# Shaping a nanobody against a RelE/ParE family toxin

The target is a type II toxin-antitoxin system RelE/ParE family toxin from Streptomycetaceae: MSYRVQYTNQAEDGLKPLSAAQIRTFKNAVDSSIGRDPYSSGSSQVGNDRDRREATVSGVFVRYTVSAGVLVVTVTRTVAW

The starting binder is a nanobody of 118 residues: EVQLVESGGGVVQPGRSLRLSCAASGFTVSDYWMHWVRQAPGKGLEWIGNINKDGRKTYNPSLKSLVTISRDDSTNTLYLQMNSLRAEDTAIYYCARIFDDWDGKIYWGKGTLVTVSS

Modelled complex:
Amino acid sequence: MSYRVQYTNQAEDGLKPLSAAQIRTFKNAVDSSIGRDPYSSGSSQVGNDRDRREATVSGVFVRYTVSAGVLVVTVTRTVAW
Amino acid sequence: EVQLVESGGGVVQPGRSLRLSCAASGFTVSDYWMHWVRQAPGKGLEWIGNINKDGRKTYNPSLKSLVTISRDDSTNTLYLQMNSLRAEDTAIYYCARIFDDWDGKIYWGKGTLVTVSS
């Protein structure tokens, strides 16, 4: 099952160092990794909440939440370089 | 108080190796994703890699063959091993803890300068 990935304004703001092409590459990589399995071993939960997670995708550090009942991943923070 | 202090920089000849240290205080390094980032003169920041809570490491693909990140939990210290140094590796090197819970604060050290010069 694939999750729909959405980005908060704060997450989009964190991508500003990247070019438009780099952002497209990053978002495609998120769709194919986190979007396919948001709980994969490449991610870590934050604190005691399995649905609040962190990962690195294409050199971008991301924090996201998983709404499994509606199959949505919300990327809440990004740090790009 | 969260503090990060990088050390181990200096002037080195091309082809040599160097290990940088990041001494952390005010938090336990194994509780966070820890990152190494560098900034060459006149350039933007370049992410080198990170180590997650479980000790899994992820690297910038362009640097992967040249660097190794490690962590010593008993001394609360992060390391960056750099091999086969080149002039383009001249930069200020920073360690970082990128999120302070949910407020999004980034904690940086002051950096340590590495100059690779003949």

The site spans target strands bearing hydrophobic Phe61 and Val79 and positively charged Arg52, Arg63 and Arg77, along with loops bearing Ser44 and Trp81. All structures and binding changes here come from computational prediction, not measurement.

Every mutation is in the nanobody, and each mutant is compared with its parent sequence, the best design up to that point. Numbering runs sequentially along each chain and follows no antibody scheme.

## The binding loops around target Thr56 and Phe61

What does proline in place of Asn50, in CDR2, do? It is predicted to weaken binding. Asn50 hydrogen-bonds to target Thr56, which proline's side chain cannot do, and the mutant has no reliable placement on the toxin.

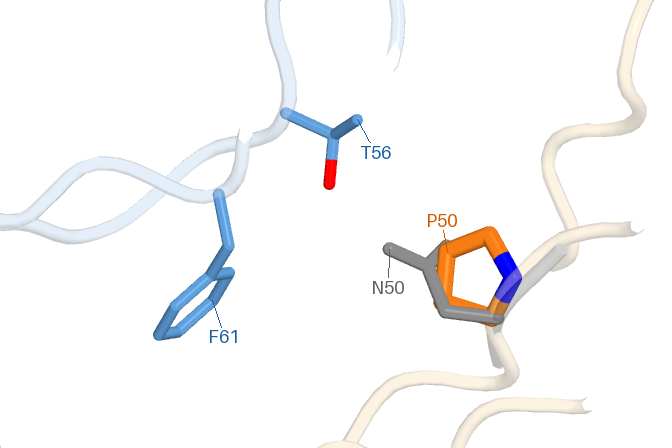
Proline (orange) in place of Asn50 (gray), with target Thr56 and Phe61 (blue). In every panel, a dashed line is a polar contact in that particular model; the text counts only contacts that most of the models share.

How about tryptophan in place of Phe99, in CDR3? Predicted binding hardly changes, so phenylalanine stays. Both rings lie against target Phe61, Arg63, Arg77 and Val79. Tryptophan also reaches target Val62 and Thr78, with no evident benefit.

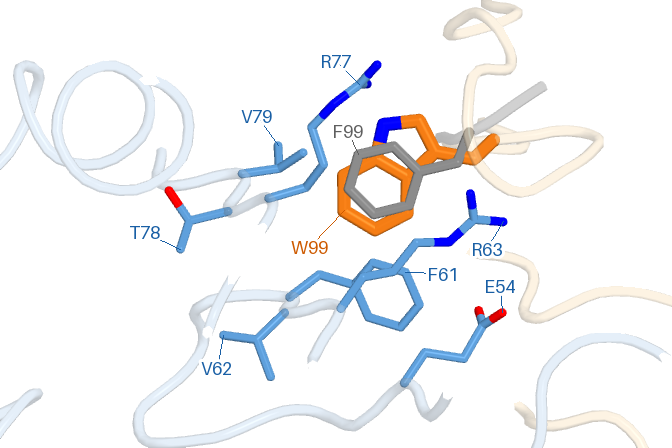
Tryptophan in place of Phe99, with target Phe61, Arg63, Arg77 and Val79.

Does tyrosine in place of Arg56, in CDR2, matter? The modelled interaction stays about as strong, and the parent sequence stands. A hydrogen bond to the backbone of target Ser41 gives way to packing against target Gly42, while binder Trp33 loses its packing with target Ser44.

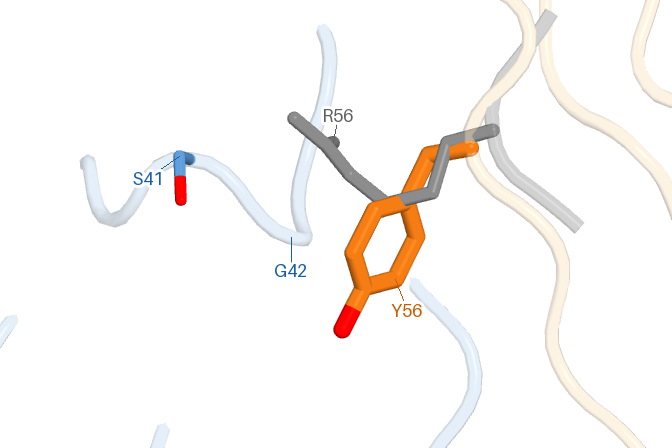
Tyrosine in place of Arg56, with target Ser41 and Gly42.

What follows from asparagine in place of Trp33, in CDR1? This mutant is predicted to bind more weakly. Tryptophan spreads across target Ser44, Glu54, Ala55 and Phe61, a surface that a small amide probably cannot cover. No convincing bound structure emerges.

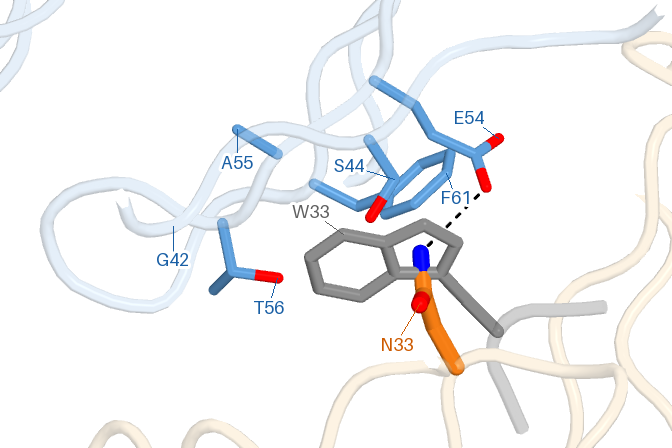
Asparagine in place of Trp33, with target Ser44, Glu54, Ala55 and Phe61.

What if methionine in place of His35, in CDR1, joins leucine in place of Asn52 and histidine in place of Thr58, in CDR2? The modelled interaction gets far weaker. In the parent sequence, His35 rests against target Phe61, while the other two only graze target Ser44 and Thr56, respectively. The mutant's placement is uncertain, and no single mutation can be blamed.

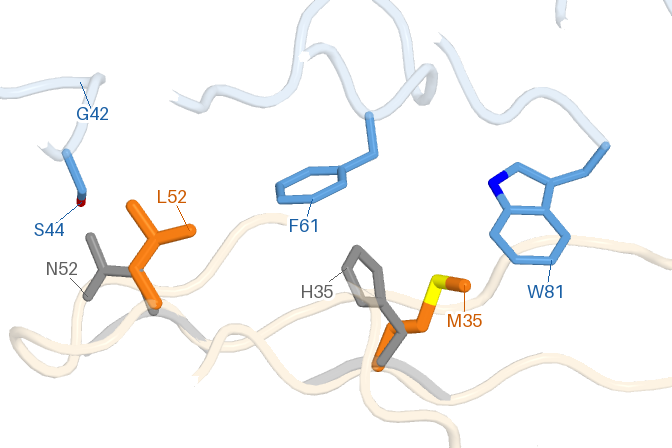
Methionine in place of His35 and leucine in place of Asn52, overlaid on the parent's pose, with target Gly42, Ser44, Phe61 and Trp81.

And isoleucine in place of Trp33? It is computed to be unfavorable, with no dependable bound structure. Since asparagine also falls short, the patch around target Ala55 and Phe61 seems to need a broad ring more than hydrophobicity alone.

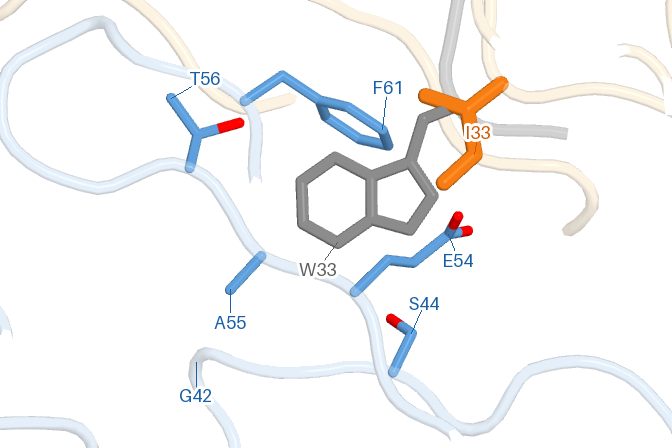
Isoleucine in place of Trp33, with target Ser44, Glu54, Ala55 and Phe61.

How does tryptophan in place of Ile98, in CDR3, fare? It is predicted to diminish binding sharply. Isoleucine sits among target Phe61, Val79 and Trp81, where a rigid double ring may not fit, though the mutant's structure is too uncertain to confirm this.

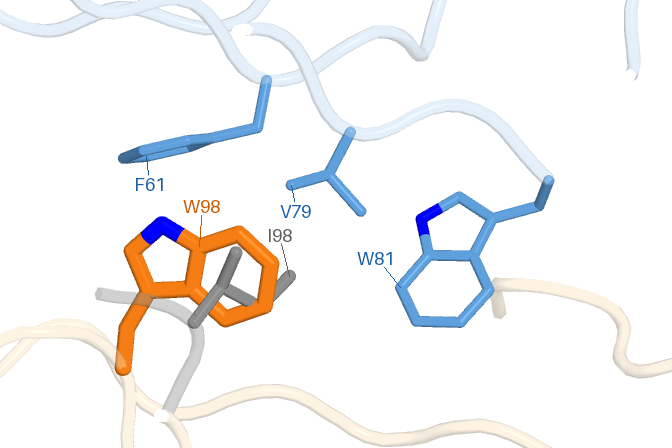
Tryptophan in place of Ile98, with target Phe61, Val79 and Trp81.

## The target's arginines and its Ser44 loop

What comes of asparagine in place of Asp54 and tyrosine in place of Arg56, in CDR2, with aspartate in place of Trp102, in CDR3? The mutant is predicted to bind much more tightly and becomes the parent sequence.

Trp102 lies against target Val46, Arg52 and Arg63, whereas Asp102 only brushes target Arg77, with which binder Asp103 gains a salt bridge. Asn54 grazes target Ser44, where Asp54 has no steady partner. Tyr56 again trades the bond to target Ser41 for packing against Gly42, and binder Trp33 again loses its packing with target Ser44. Extra negative charge near the target's arginines plausibly helps, and Tyr56 alone makes little difference, but no mutant isolates the cause.

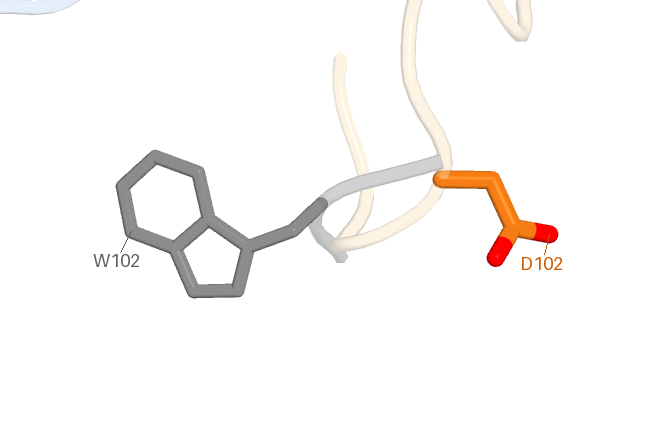
Aspartate in place of Trp102, with the earlier binder overlaid on the new pose and no target residue near enough to draw.

In this background, what does alanine in place of Trp33 do? The modelled interaction gets weaker. Here tryptophan hydrogen-bonds to target Ser44 and covers Glu54, Ala55 and Phe61, while alanine just reaches Glu54. Contacts elsewhere rearrange, apparently without making up for the ring.

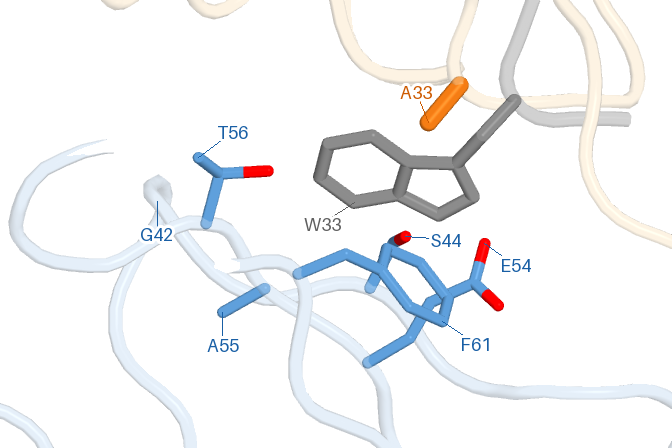
Alanine in place of Trp33, with target Ser44, Glu54, Ala55 and Phe61.

What about phenylalanine in place of Asn52? It is computed to be strongly unfavorable, and the nanobody cannot be placed reliably. Asparagine lightly touches target Gly42 and Ser44, but light contact need not mean there is room for a ring.

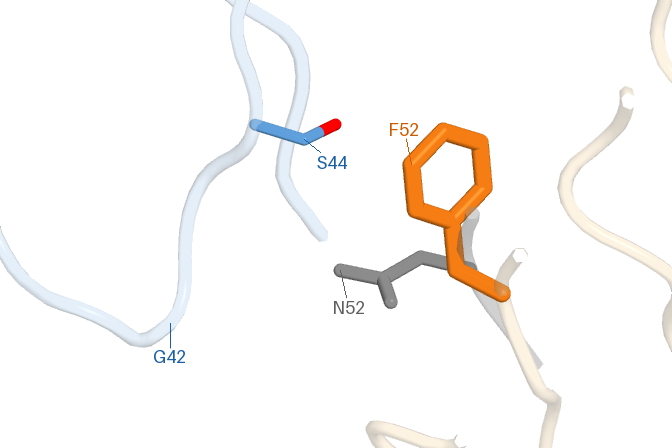
Phenylalanine in place of Asn52, with target Gly42 and Ser44.

What happens with proline in place of Phe99? It is predicted to boost binding and is carried forward. The ring's packing against target Phe61, Arg77 and Val79 gives way to a backbone hydrogen bond with target Arg63. Binder His35 and Ala96 gain contact with target Trp81, and binder Asp102 gains a backbone hydrogen bond with target Gln10, although the Asp103 salt bridge and Tyr56 packing disappear. Proline restricts backbone motion, so it may hold CDR3 in a shape that suits the site.

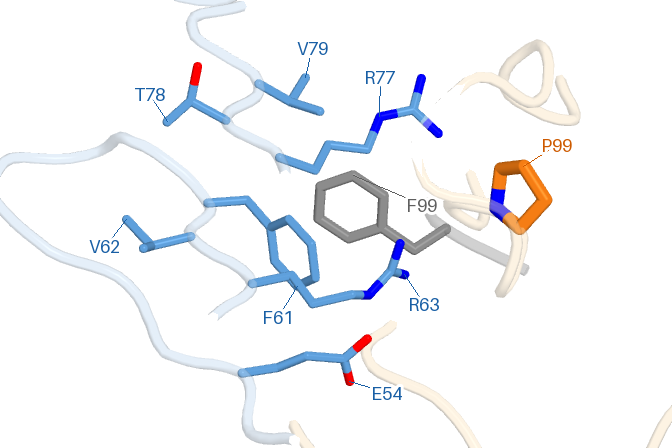
Proline in place of Phe99, with target Phe61, Arg63, Arg77 and Val79.

How does the nanobody respond to tyrosine in place of each of Asn52, Asp100 and Ile106? It is predicted to bind far more weakly. In the parent's CDR3, Asp100 makes backbone hydrogen bonds with target Arg52 and Arg63, and Ile106 meets target Val79. In CDR2, Asn52 skims target Ser44. The rings may crowd the interface, but there is no trustworthy structure to show it.

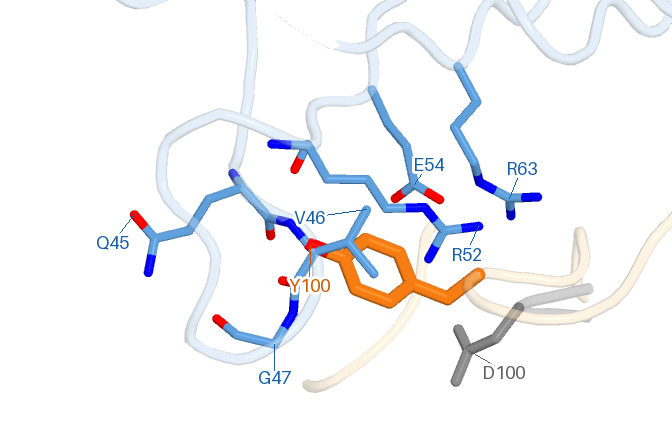
Tyrosine in place of Asp100, overlaid on the parent's pose, with target Arg52, Glu54 and Arg63.

And phenylalanine in place of Asn52 by itself, now that Pro99 is present? It is predicted to weaken binding. The ring lies against target Ser43 and Ser44, making more contact than asparagine does. As with the other replacements here, a larger, less polar side chain may suit this polar loop poorly.

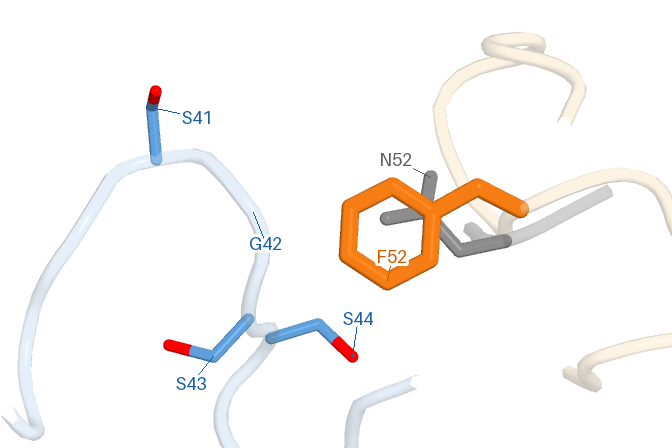
Phenylalanine in place of Asn52, with target Ser41, Gly42, Ser43 and Ser44.

## CDR3 along target Arg77 and Trp81

What is the effect of asparagine in place of Gly104? The modelled interaction gets weaker. Glycine makes a backbone hydrogen bond with target Arg77, whereas asparagine bonds to target Gln10. Despite new polar contacts nearby, binder Ile98 loses target Val79 and Trp81, and binder Pro99 loses its bond with target Arg63, suggesting that the loop shifts.

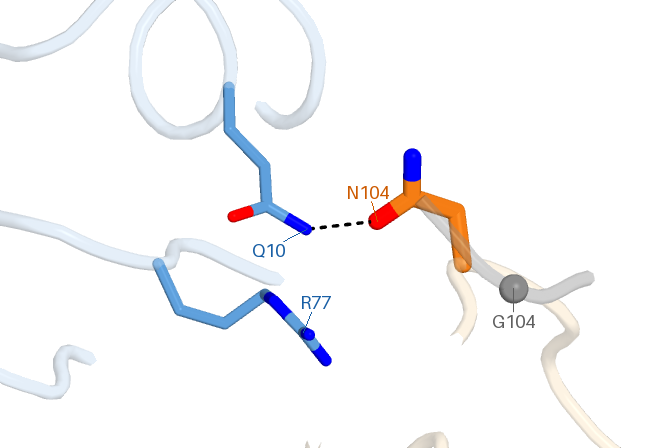
Asparagine in place of Gly104, with the earlier binder overlaid on the new pose and target Gln10 and Arg77.

What about valine in place of Ala96, tryptophan in place of Ile98 and asparagine in place of Asp102? Together they are computed to be highly unfavorable, and no clear binding arrangement emerges. In the parent sequence, Ala96 and Ile98 both touch target Trp81, and Asp102 now forms salt bridges with target Arg52 and Arg63. Losing that charge could hurt, but Trp98 alone is very costly in the starting design and might suffice.

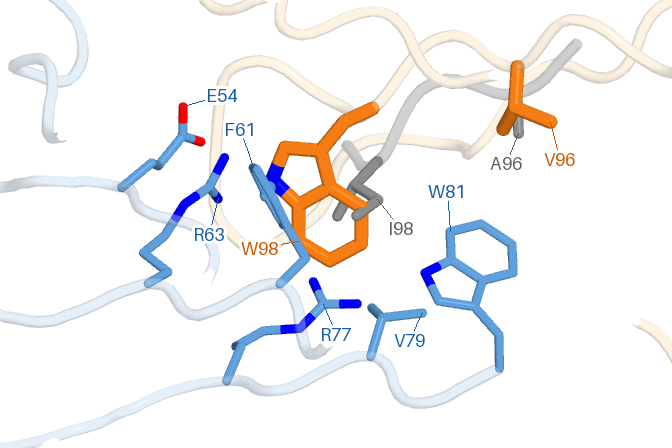
Tryptophan in place of Ile98 and valine in place of Ala96, with target Phe61, Val79 and Trp81.

How does methionine in place of Gly104 compare with the parent sequence? It is predicted to diminish binding greatly. The backbone bond with target Arg77 survives, with added packing, and binder Asp101 gains salt bridges. However, Asp101 loses its own bond with target Arg77, and binder Asp102 loses links to target Gln10 and Arg63. Both replacements suggest that the loop's shape depends on glycine.

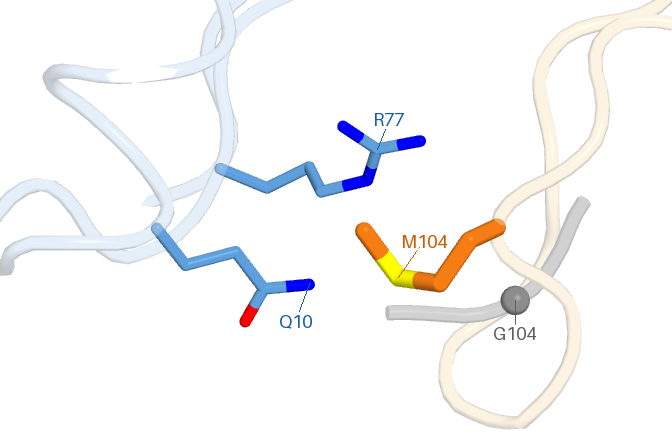
Methionine in place of Gly104, with target Gln10 and Arg77.

What results from arginine in place of Tyr56, glutamine in place of Ile98 and tryptophan in place of Pro99? This mutant is predicted to bind more weakly. Arg56 regains the backbone of target Ser41, Gln98 loses target Trp81, and Trp99 exchanges the bond with target Arg63 for packing. Binder Asp102 again loses links to target Gln10 and Arg63, but the mutations' individual effects cannot be separated.

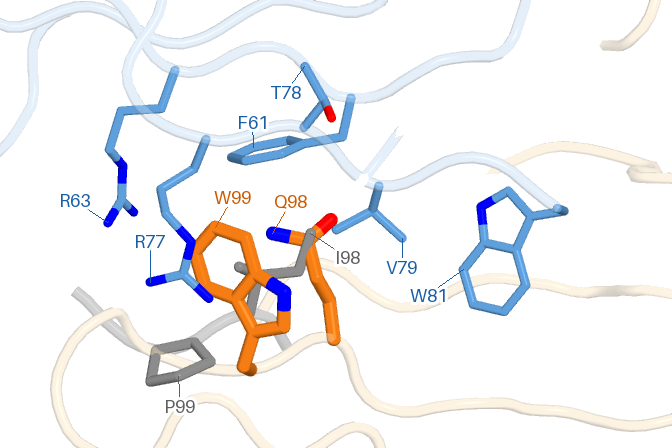
Glutamine in place of Ile98 and tryptophan in place of Pro99, with target Phe61, Arg63, Val79 and Trp81.

## The rim beside target Ser44

What does serine in place of Lys53, in CDR2, bring? It is predicted to strengthen binding and joins the parent sequence. Lysine has no steady partner here, while serine lightly touches target Ser44. Binder Trp33 gains packing against target Thr56, and binder Tyr56 against target Gly42. Removing a long, positive side chain may let these neighbors settle closer.

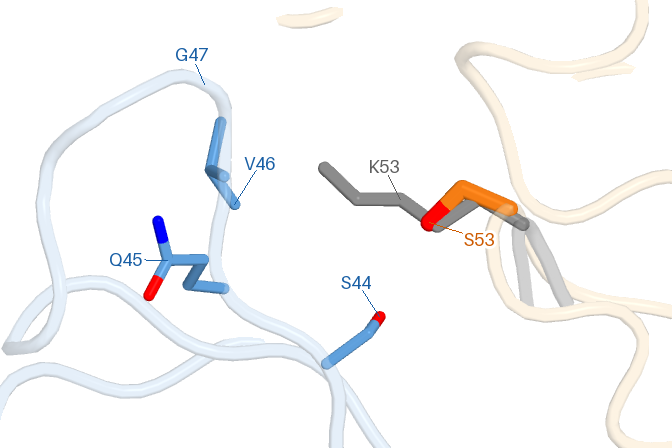
Serine in place of Lys53, with target Ser44, Gln45, Val46 and Gly47.

And threonine in place of Trp33, proline in place of Ser53 and leucine in place of Ile98? The combination is computed to be unfavorable. Thr33 hydrogen-bonds to target Glu54 and keeps Phe61, but loses target Ser44, Ala55 and Thr56. Pro53 rests against target Ser44, and Leu98 keeps its hydrophobic partners but loses target Arg77. The missing tryptophan is a plausible cause, though it is not isolated here.

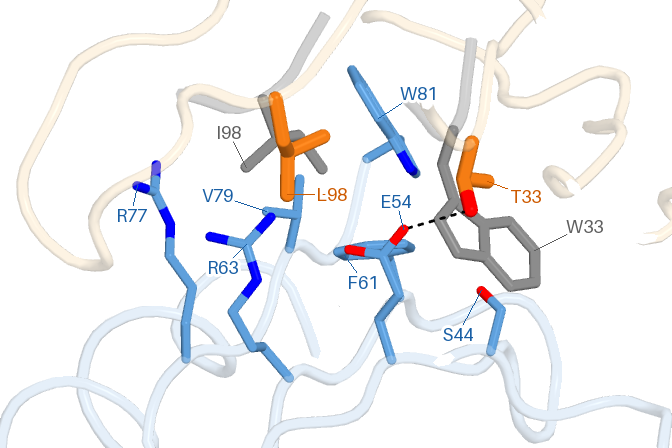
Leucine in place of Ile98 and threonine in place of Trp33, with target Glu54, Phe61, Val79 and Trp81.

## The whole interface

The best design has serine in place of Lys53, asparagine in place of Asp54, tyrosine in place of Arg56, proline in place of Phe99 and aspartate in place of Trp102. It is predicted to bind far more tightly than the starting nanobody, through a confidently modelled interface.

Its sequence is: EVQLVESGGGVVQPGRSLRLSCAASGFTVSDYWMHWVRQAPGKGLEWIGNINSNGYKTYNPSLKSLVTISRDDSTNTLYLQMNSLRAEDTAIYYCARIPDDDDGKIYWGKGTLVTVSS

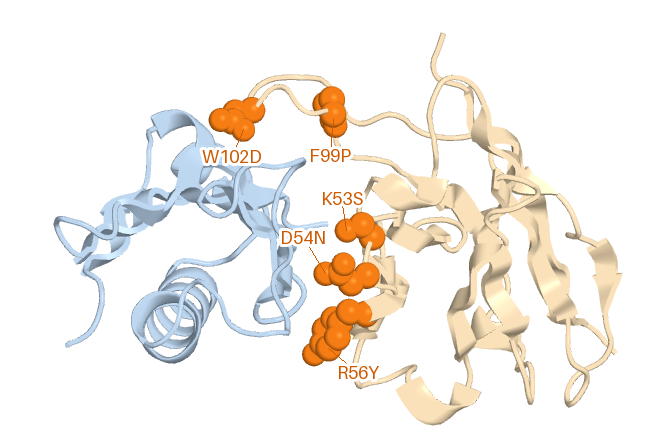
The final complex, with the target pale blue, the binder pale orange and the side chains that differ from the start as orange spheres.

What, then, does this target want? The predictions favor hydrophobic cover for target Phe61, Val79 and Trp81. The binder supplies it with a broad tryptophan at 33 and a medium-sized aliphatic residue at 98, supported by His35 and framework Val37, Trp47 and Trp108. Nearby, binder Asn50 hydrogen-bonds to target Thr56.

Facing the target's arginines, the predictions favor an acidic CDR3 with Pro99 and Gly104, which makes backbone hydrogen bonds and presents Asp102 for salt bridges. Beside target Ser44, they favor small polar residues, binder Asn52 and Ser53. They disfavor shrinking Trp33, proline at 50, aromatic bulk at 52 or 98, and replacing Gly104, even where the new side chain makes additional contacts.